Q: An aspartate on one of the target's helices sits amid a cluster of antibody side chains and backbone groups. The target is a response regulator transcription factor from an Anaerolineae bacterium, possibly just one domain of it, and the binder is an antibody Fv, numbered sequentially along each chain.

Target: MSRARRWSEEVEKLWLNLTERERTAAKALANGLENKAIATAMVVNLRTTETHVSKILDKLCVDSRLQAALWVRDHLPESWWR

Starting design: VH: QVQLVQSGAEVKKPGSSVKVSCKASGGDISLYLISWVRQAPGQGLEWMGWIKRILGKTNYAQKFQGRVIITADESSNTAYMELNSLKSEDTAVYYCAKPRPKHYHGPDPDDDDNKDIWGQGTMVTVSS VL: DIVLTQTPLSLPVSLGDQASISCRSSQSLLSSNGNTYLHWYLQKPGQSPKLLIYKVSNRYSGVPDRFSGSGSGTDFTLKISRVEAEDLGVYFCSQTDSSRRWTFGAGTKLELK

How do they meet?

A: That aspartate is target Asp58, approached by the third binding loop of each chain. The second heavy-chain loop lies against target Lys13, Leu14, Leu60 and Cys61. All structures and binding effects here are computed, not observed. Each candidate is built on, and compared with, the best so far: the working design.

Q: The first candidate changes heavy-chain leucine 31 to tyrosine, lysine 52 to glutamate and proline 101 to aspartate. Leu31 rests on target Asn17 and Pro101 on Asp58, while Lys52 touches Cys61 and hydrogen-bonds to the backbone of Asp58 and Lys59. Which way is affinity predicted to shift?

A: Sharply downward, and no reliable pose emerges. Two new acids near target Asp58 may be repelled, but no replacement can be singled out.

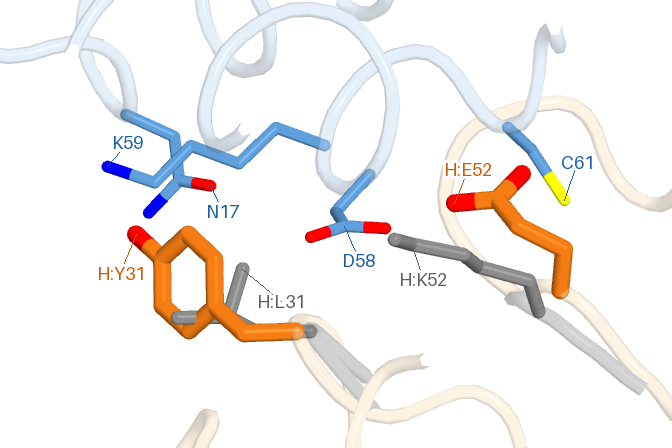
Heavy-chain lysine 52 to glutamate and leucine 31 to tyrosine, overlaid on the earlier pose near target Asn17, Asp58, Lys59 and Cys61, with old side chains gray, new ones orange and target residues blue. Here and below, any dashes link polar atoms that lie close in one sampled model; the discussion ignores those that don't recur across predictions.

Q: Light-chain Arg100 forms salt bridges with target Asp58 and Asp63, hydrogen-bonds to the backbone of Cys61 and Val62, and lies against Cys61. Does arginine 100 to leucine impair binding?

A: Yes, predicted binding is weaker. Leucine keeps only the Cys61 contact, and heavy-chain His103 loses its bond to the target Val62 backbone. A purely nonpolar side chain may suit this polar spot poorly.

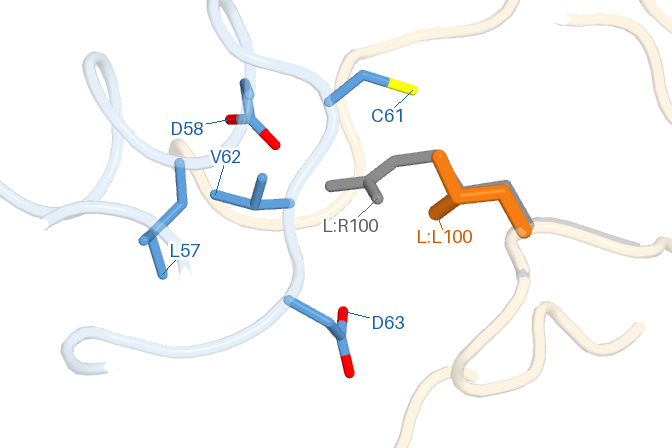
Light-chain arginine 100 to leucine, with target Asp58, Cys61, Val62 and Asp63.

Q: What consequence does heavy-chain lysine 52 to threonine have, given that lysine's bonds to the backbone of target Asp58 and Lys59?

A: Modelled binding weakens. Threonine makes no lasting target contact, probably because it is too short to reach the backbone oxygens that accept lysine's hydrogen bonds.

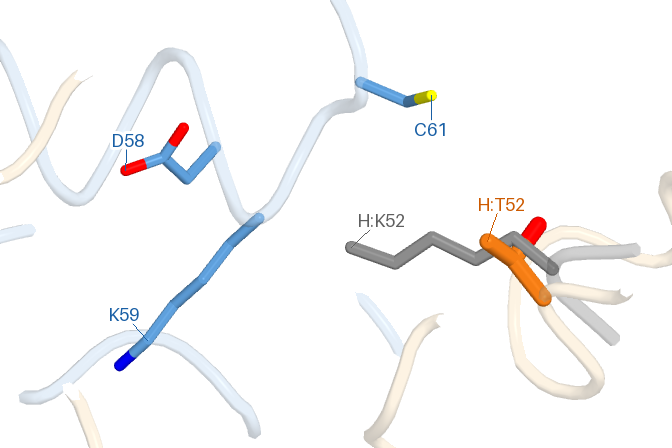
Heavy-chain lysine 52 to threonine, with target Asp58, Lys59 and Cys61.

Q: What's light-chain arginine 100 to histidine likely to do at the position that bridges target Asp58 and Asp63?

A: Likely little: predicted binding is about the same, and the working design keeps arginine. Histidine only rests on target Cys61, so the salt bridges appear dispensable. Its polar ring may suit the surroundings better than leucine, though its own contacts don't explain the difference.

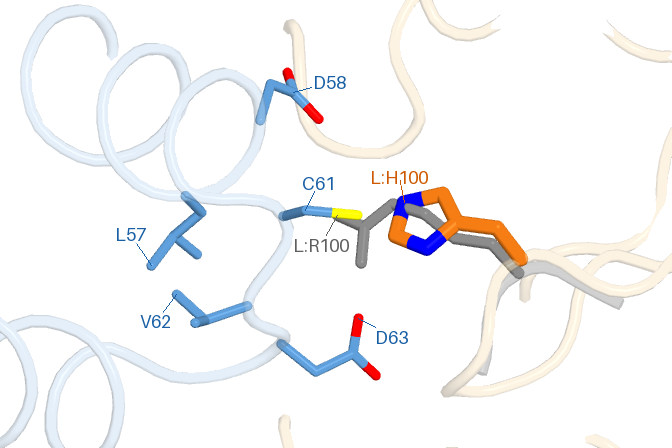
Light-chain arginine 100 to histidine, with target Asp58, Cys61, Val62 and Asp63.

Q: Heavy-chain Pro101 lies against target Asp58. Should proline 101 to alanine be considered a gain-of-binding variant?

A: Yes, it is predicted to gain binding and becomes the working design. Alanine still touches Asp58. Heavy-chain His103 gains a backbone bond to target Ser54 while losing its bond to Val62, and light-chain Arg100 gains one to the target Leu57 backbone. Heavy-chain Tyr104 leaves target Thr51, and heavy-chain Asp113 comes near the like-charged Asp58. Removing proline's rigid ring may let the loop settle better overall.

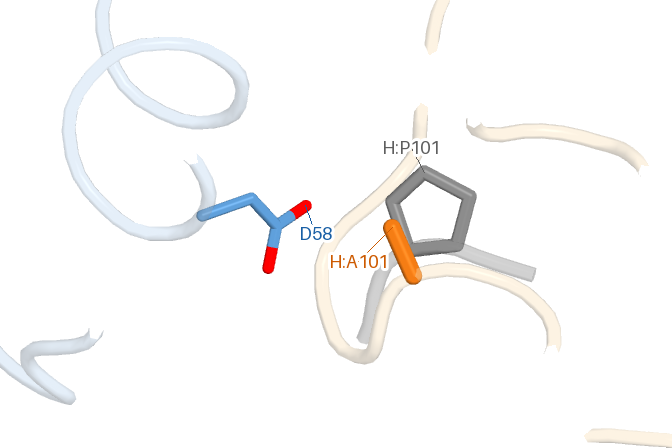
Heavy-chain proline 101 to alanine, with target Asp58.

Q: Heavy-chain His103 nestles against target Ser54, Leu57 and Asp58, bonds to Ser54 and Asp58 through its backbone, and hydrogen-bonds to Asp63. Predict the direction in which histidine 103 to serine shifts affinity.

A: Downward; affinity likely drops a long way. Serine touches Leu57 and bonds to Asp58, but loses Asp63, while heavy-chain His105 takes over the Ser54 bond. Serine is probably too small to span the space the ring fills.

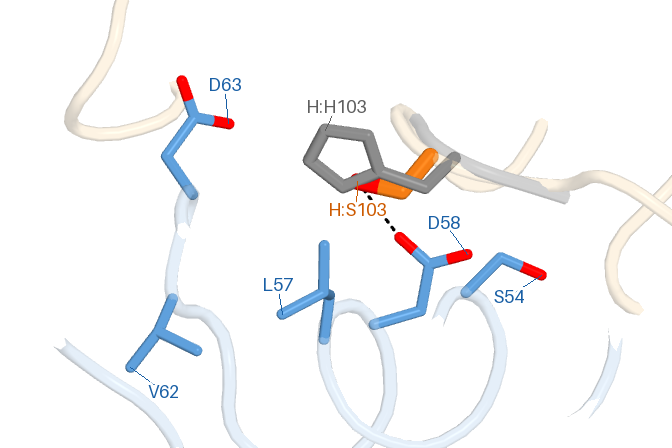
Heavy-chain histidine 103 to serine, with target Ser54, Leu57, Asp58 and Asp63.

Q: Take heavy-chain leucine 31 to glutamine, leucine 33 to proline and isoleucine 54 to methionine. Leu31 touches target Asn17, Leu33 grazes Cys61, and Ile54 covers Lys13, Leu14 and Asn17. Do these impair binding?

A: Yes, computed binding is impaired. Gln31 hydrogen-bonds to Asn17, Pro33 has no stable contact, and Met54 touches Asn17 and bonds to Lys13 through its backbone, but leaves Leu14. Heavy-chain Leu55 also comes off target Leu60 and Cys61. Lost hydrophobic contact may outweigh the new polar bonds, though the replacements can't be separated.

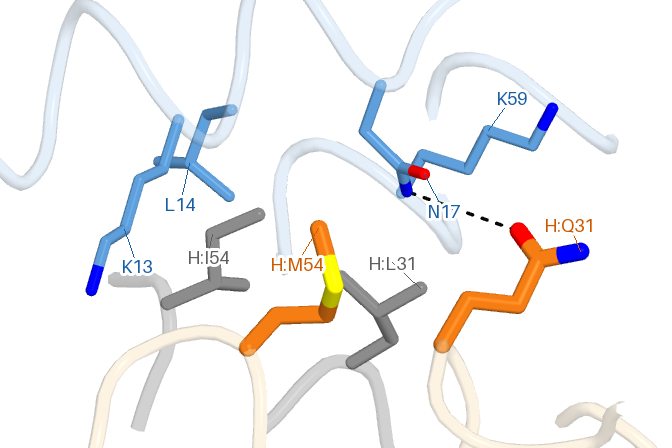
Heavy-chain isoleucine 54 to methionine and leucine 31 to glutamine, with target Lys13, Leu14 and Asn17.

Q: Light-chain Arg100 now pairs with target Asp58 and bonds to the backbone of Leu57, Cys61 and Val62. What consequence does arginine 100 to proline have?

A: Predicted binding becomes much weaker. Proline holds no target contact, not even the Cys61 contact that leucine and histidine keep. Its ring may also distort the loop.

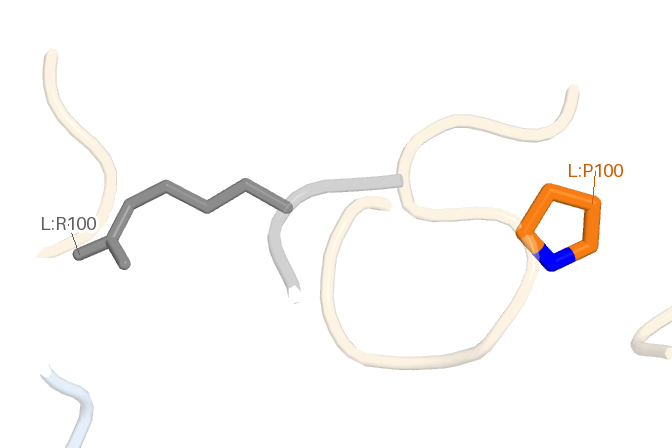
Light-chain arginine 100 to proline, with the earlier binder overlaid on the new pose.

Q: Heavy-chain Leu55 sits against target Leu14, Leu60 and Cys61. What's leucine 55 to lysine likely to do to binding?

A: Likely diminish it greatly, and the prediction finds no dependable pose. Those residues form a hydrophobic patch, where burying a charge would probably be costly.

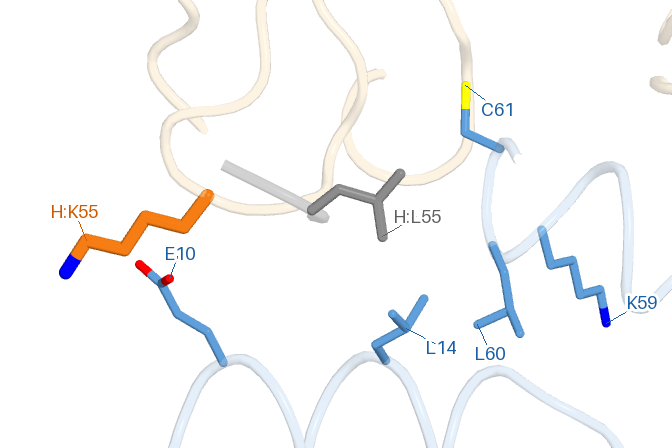
Heavy-chain leucine 55 to lysine, overlaid on the earlier pose near target Leu14, Leu60 and Cys61.

Q: Heavy-chain Ile54 rests on target Lys13, Leu14 and Asn17. Is isoleucine 54 to phenylalanine a gain-of-binding variant?

A: No, it is predicted to lose a great deal of binding. Phenylalanine merely brushes target Glu10 and Lys13. Both side chains are hydrophobic, so the likely problem is shape: a broad ring may not seat where isoleucine does.

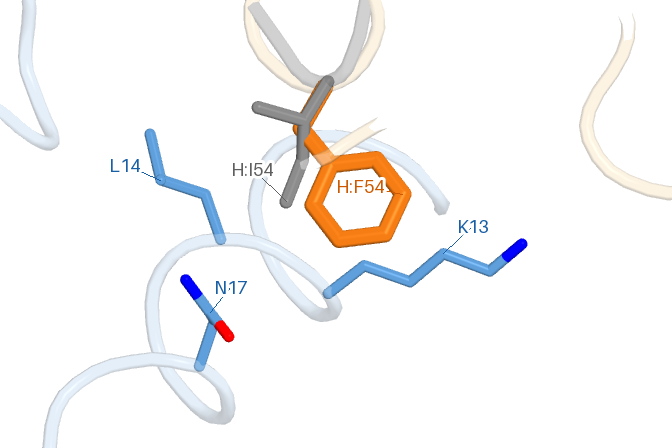
Heavy-chain isoleucine 54 to phenylalanine, with target Lys13, Leu14 and Asn17.

Q: Consider heavy-chain lysine 102 to proline and histidine 103 to arginine, with light-chain serine 98 to proline. Lys102 bonds to target Asp58 through its backbone and pairs with Asp63, His103 spans Ser54 to Asp63, and Ser98 skims Asp63. Which way does affinity move?

A: Far downward, by prediction. Arg103 forms salt bridges with both aspartates, and Pro98 still skims Asp63. Pro102 touches Asp58 but has neither a charge nor a backbone NH, and both of lysine's bonds disappear. That loss plausibly contributes, though it isn't tested alone.

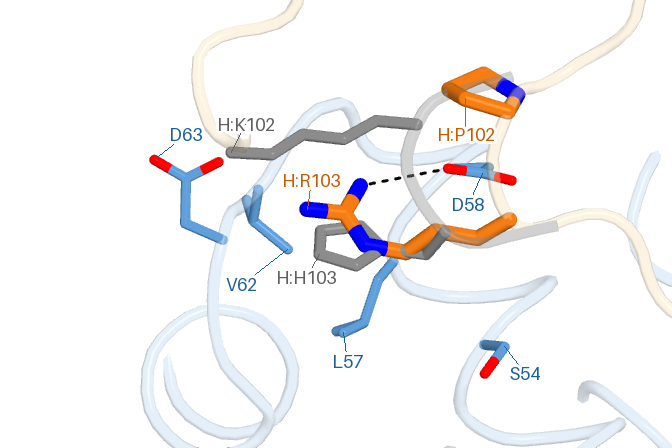
Heavy-chain histidine 103 to arginine and lysine 102 to proline, with target Ser54, Leu57, Asp58 and Asp63.

Q: Another candidate combines heavy-chain arginine 53 to leucine and leucine 55 to phenylalanine with light-chain arginine 100 to valine. Arg53 has no regular target contact, Leu55 covers the hydrophobic patch, and Arg100 binds around target Asp58 and Cys61. Is binding impaired?

A: Yes, severely in the model, with no trustworthy pose. Phenylalanine may crowd the patch, and valine, like leucine, brings no polar group to position 100, but the cause is unresolved.

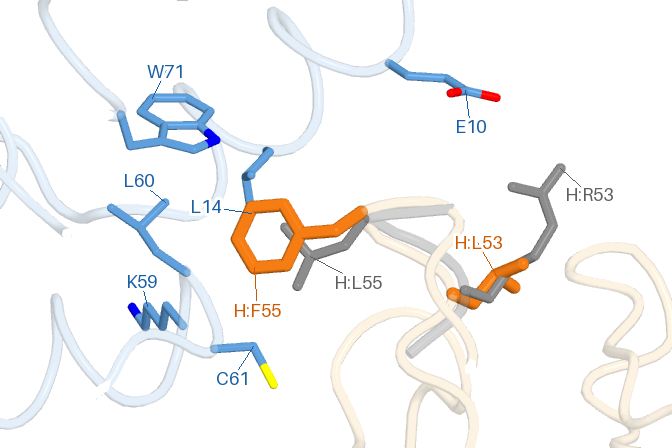
Heavy-chain leucine 55 to phenylalanine and arginine 53 to leucine, overlaid on the earlier pose near target Leu14, Leu60, Cys61 and Trp71.

Q: What follows from heavy-chain leucine 31 to threonine and proline 107 to lysine, with light-chain asparagine 33 to aspartate? Leu31 rests on target Asn17, Pro107 grazes Thr51, and Asn33 has no lasting contact.

A: Predicted binding becomes stronger, and all three replacements enter the working design. Thr31 only brushes Asn17, Lys107 sits near the like-charged target Arg47, and Asp33 stays clear of the target. Heavy-chain His105 newly rests on target Thr51, perhaps because its loop is freer without proline. The contacts explain little, and no single replacement can take the credit.

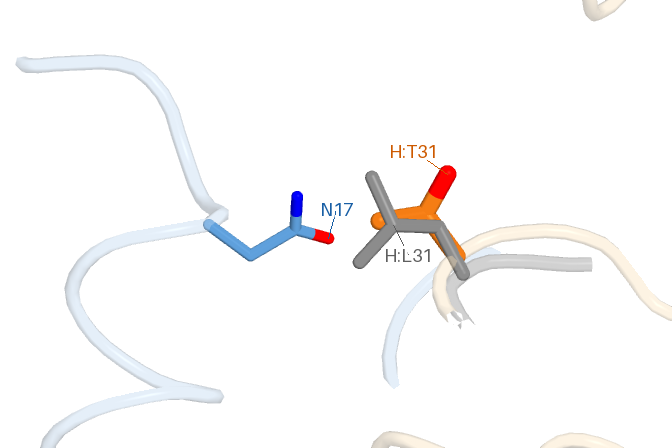
Heavy-chain leucine 31 to threonine, with target Asn17.

Q: What are heavy-chain threonine 31 to leucine and histidine 103 to arginine, plus light-chain serine 98 to proline, likely to do? Thr31 brushes target Asn17, His103 spans Ser54 to Asp63, and Ser98 now lies against Asp63.

A: Likely diminish binding. Leu31 regains its hold on Asn17, Pro98 touches Asp63, and Arg103 forms a salt bridge with Asp63. However, the backbone bonds from heavy-chain position 103 to target Ser54 and from heavy-chain Lys102 to target Asp58 are gone. The new salt bridge may not repay those losses, though arginine's own effect isn't isolated.

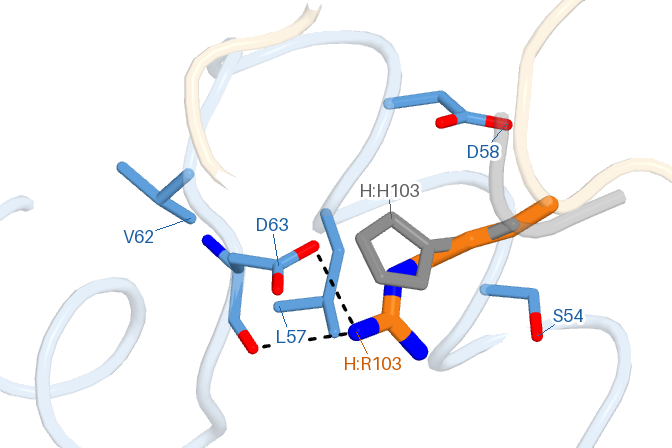
Heavy-chain histidine 103 to arginine, with target Ser54, Leu57, Asp58 and Asp63.

Q: Heavy-chain Ile54 covers target Lys13, Leu14 and Asn17, while heavy-chain Lys102 and His103 both bond to Asp58 and Asp63. Do isoleucine 54 to valine, lysine 102 to phenylalanine and histidine 103 to arginine make a gain-of-binding variant?

A: No, the predicted loss is large, and no convincing pose is found. Valine offers less hydrophobic surface and phenylalanine cannot form a salt bridge, so two parts of the interface may weaken at once.

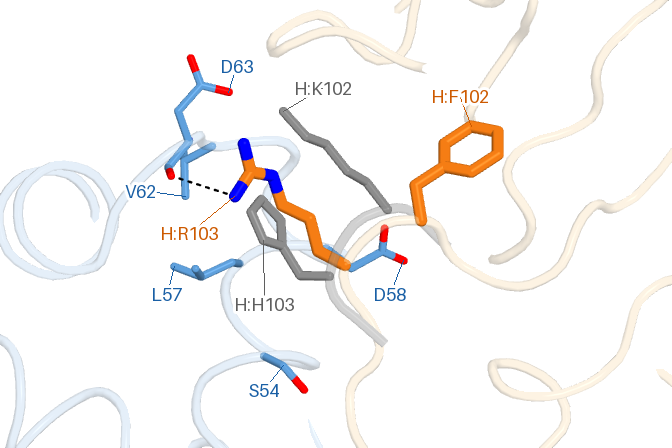
Heavy-chain histidine 103 to arginine and lysine 102 to phenylalanine, with target Ser54, Leu57, Asp58 and Asp63.

Q: Predict the direction for heavy-chain threonine 31 to serine, with light-chain serine 98 to glycine and arginine 100 to phenylalanine. Thr31 brushes target Asn17, Ser98 touches Asp63, and Arg100 bonds to Asp58 and the nearby backbone.

A: Downward; affinity likely drops. Ser31 hydrogen-bonds to Asn17, Gly98 hardly reaches Asp63, and Phe100 lies on target Cys61 and Val62 without polar bonds. Heavy-chain Lys102 also loses its backbone bond to Asp58. This fits a preference for polarity at light-chain position 100, though the other replacements may contribute.

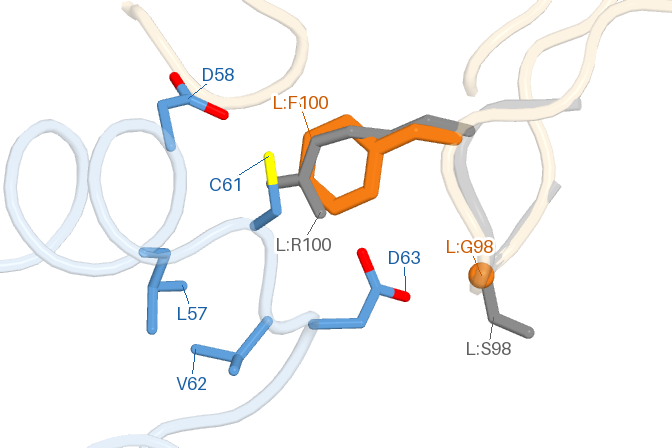
Light-chain arginine 100 to phenylalanine and serine 98 to glycine, with target Asp58, Cys61, Val62 and Asp63.

Q: Which design is best overall?

A: The one carrying heavy-chain leucine 31 to threonine, proline 101 to alanine and proline 107 to lysine, plus light-chain asparagine 33 to aspartate. It is predicted to bind far better than the start, with a confidently modelled interface.

Final design: VH: QVQLVQSGAEVKKPGSSVKVSCKASGGDISTYLISWVRQAPGQGLEWMGWIKRILGKTNYAQKFQGRVIITADESSNTAYMELNSLKSEDTAVYYCAKPRAKHYHGKDPDDDDNKDIWGQGTMVTVSS VL: DIVLTQTPLSLPVSLGDQASISCRSSQSLLSSDGNTYLHWYLQKPGQSPKLLIYKVSNRYSGVPDRFSGSGSGTDFTLKISRVEAEDLGVYFCSQTDSSRRWTFGAGTKLELK

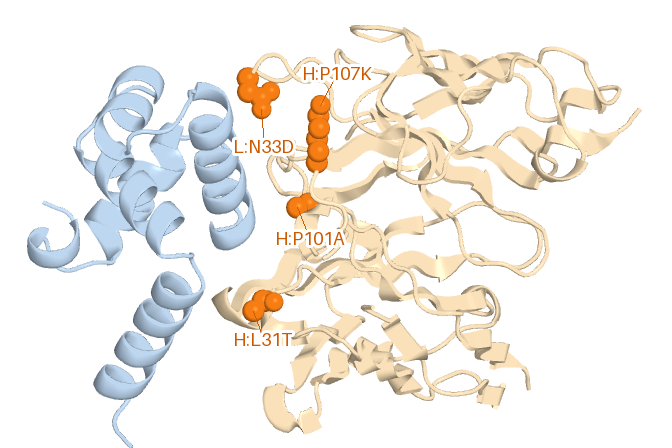
The whole final complex, with the target pale blue, the binder pale orange and side chains that differ from the start as orange spheres.

Q: What does this target want from a binder?

A: The predictions favor hydrogen-bond donors around target Asp58 and Asp63. These come from the backbone of heavy-chain residues 102 to 104, a lysine at 102 and a histidine at 103. A long donor, heavy-chain Lys52, reaches the neighboring target backbone. Light-chain position 100 favors arginine, with histidine about equal when tried.

On target Leu14, Leu60 and Cys61, they favor branched aliphatic side chains, heavy-chain Ile54 and Leu55. Heavy-chain Asp111 and Asp113 pair with target Lys55 in both the starting and final designs, though neither is varied. Alanine is preferred to proline at heavy-chain 101, the only gain traced to one replacement.

The predictions argue against short side chains at heavy-chain 52 and 103, a bulky ring at 54, a positive charge at 55, and leucine or proline at light-chain 100. Extra acids facing target Asp58 and arginine at heavy-chain 103 also look unpromising, but that evidence comes only from combined replacements.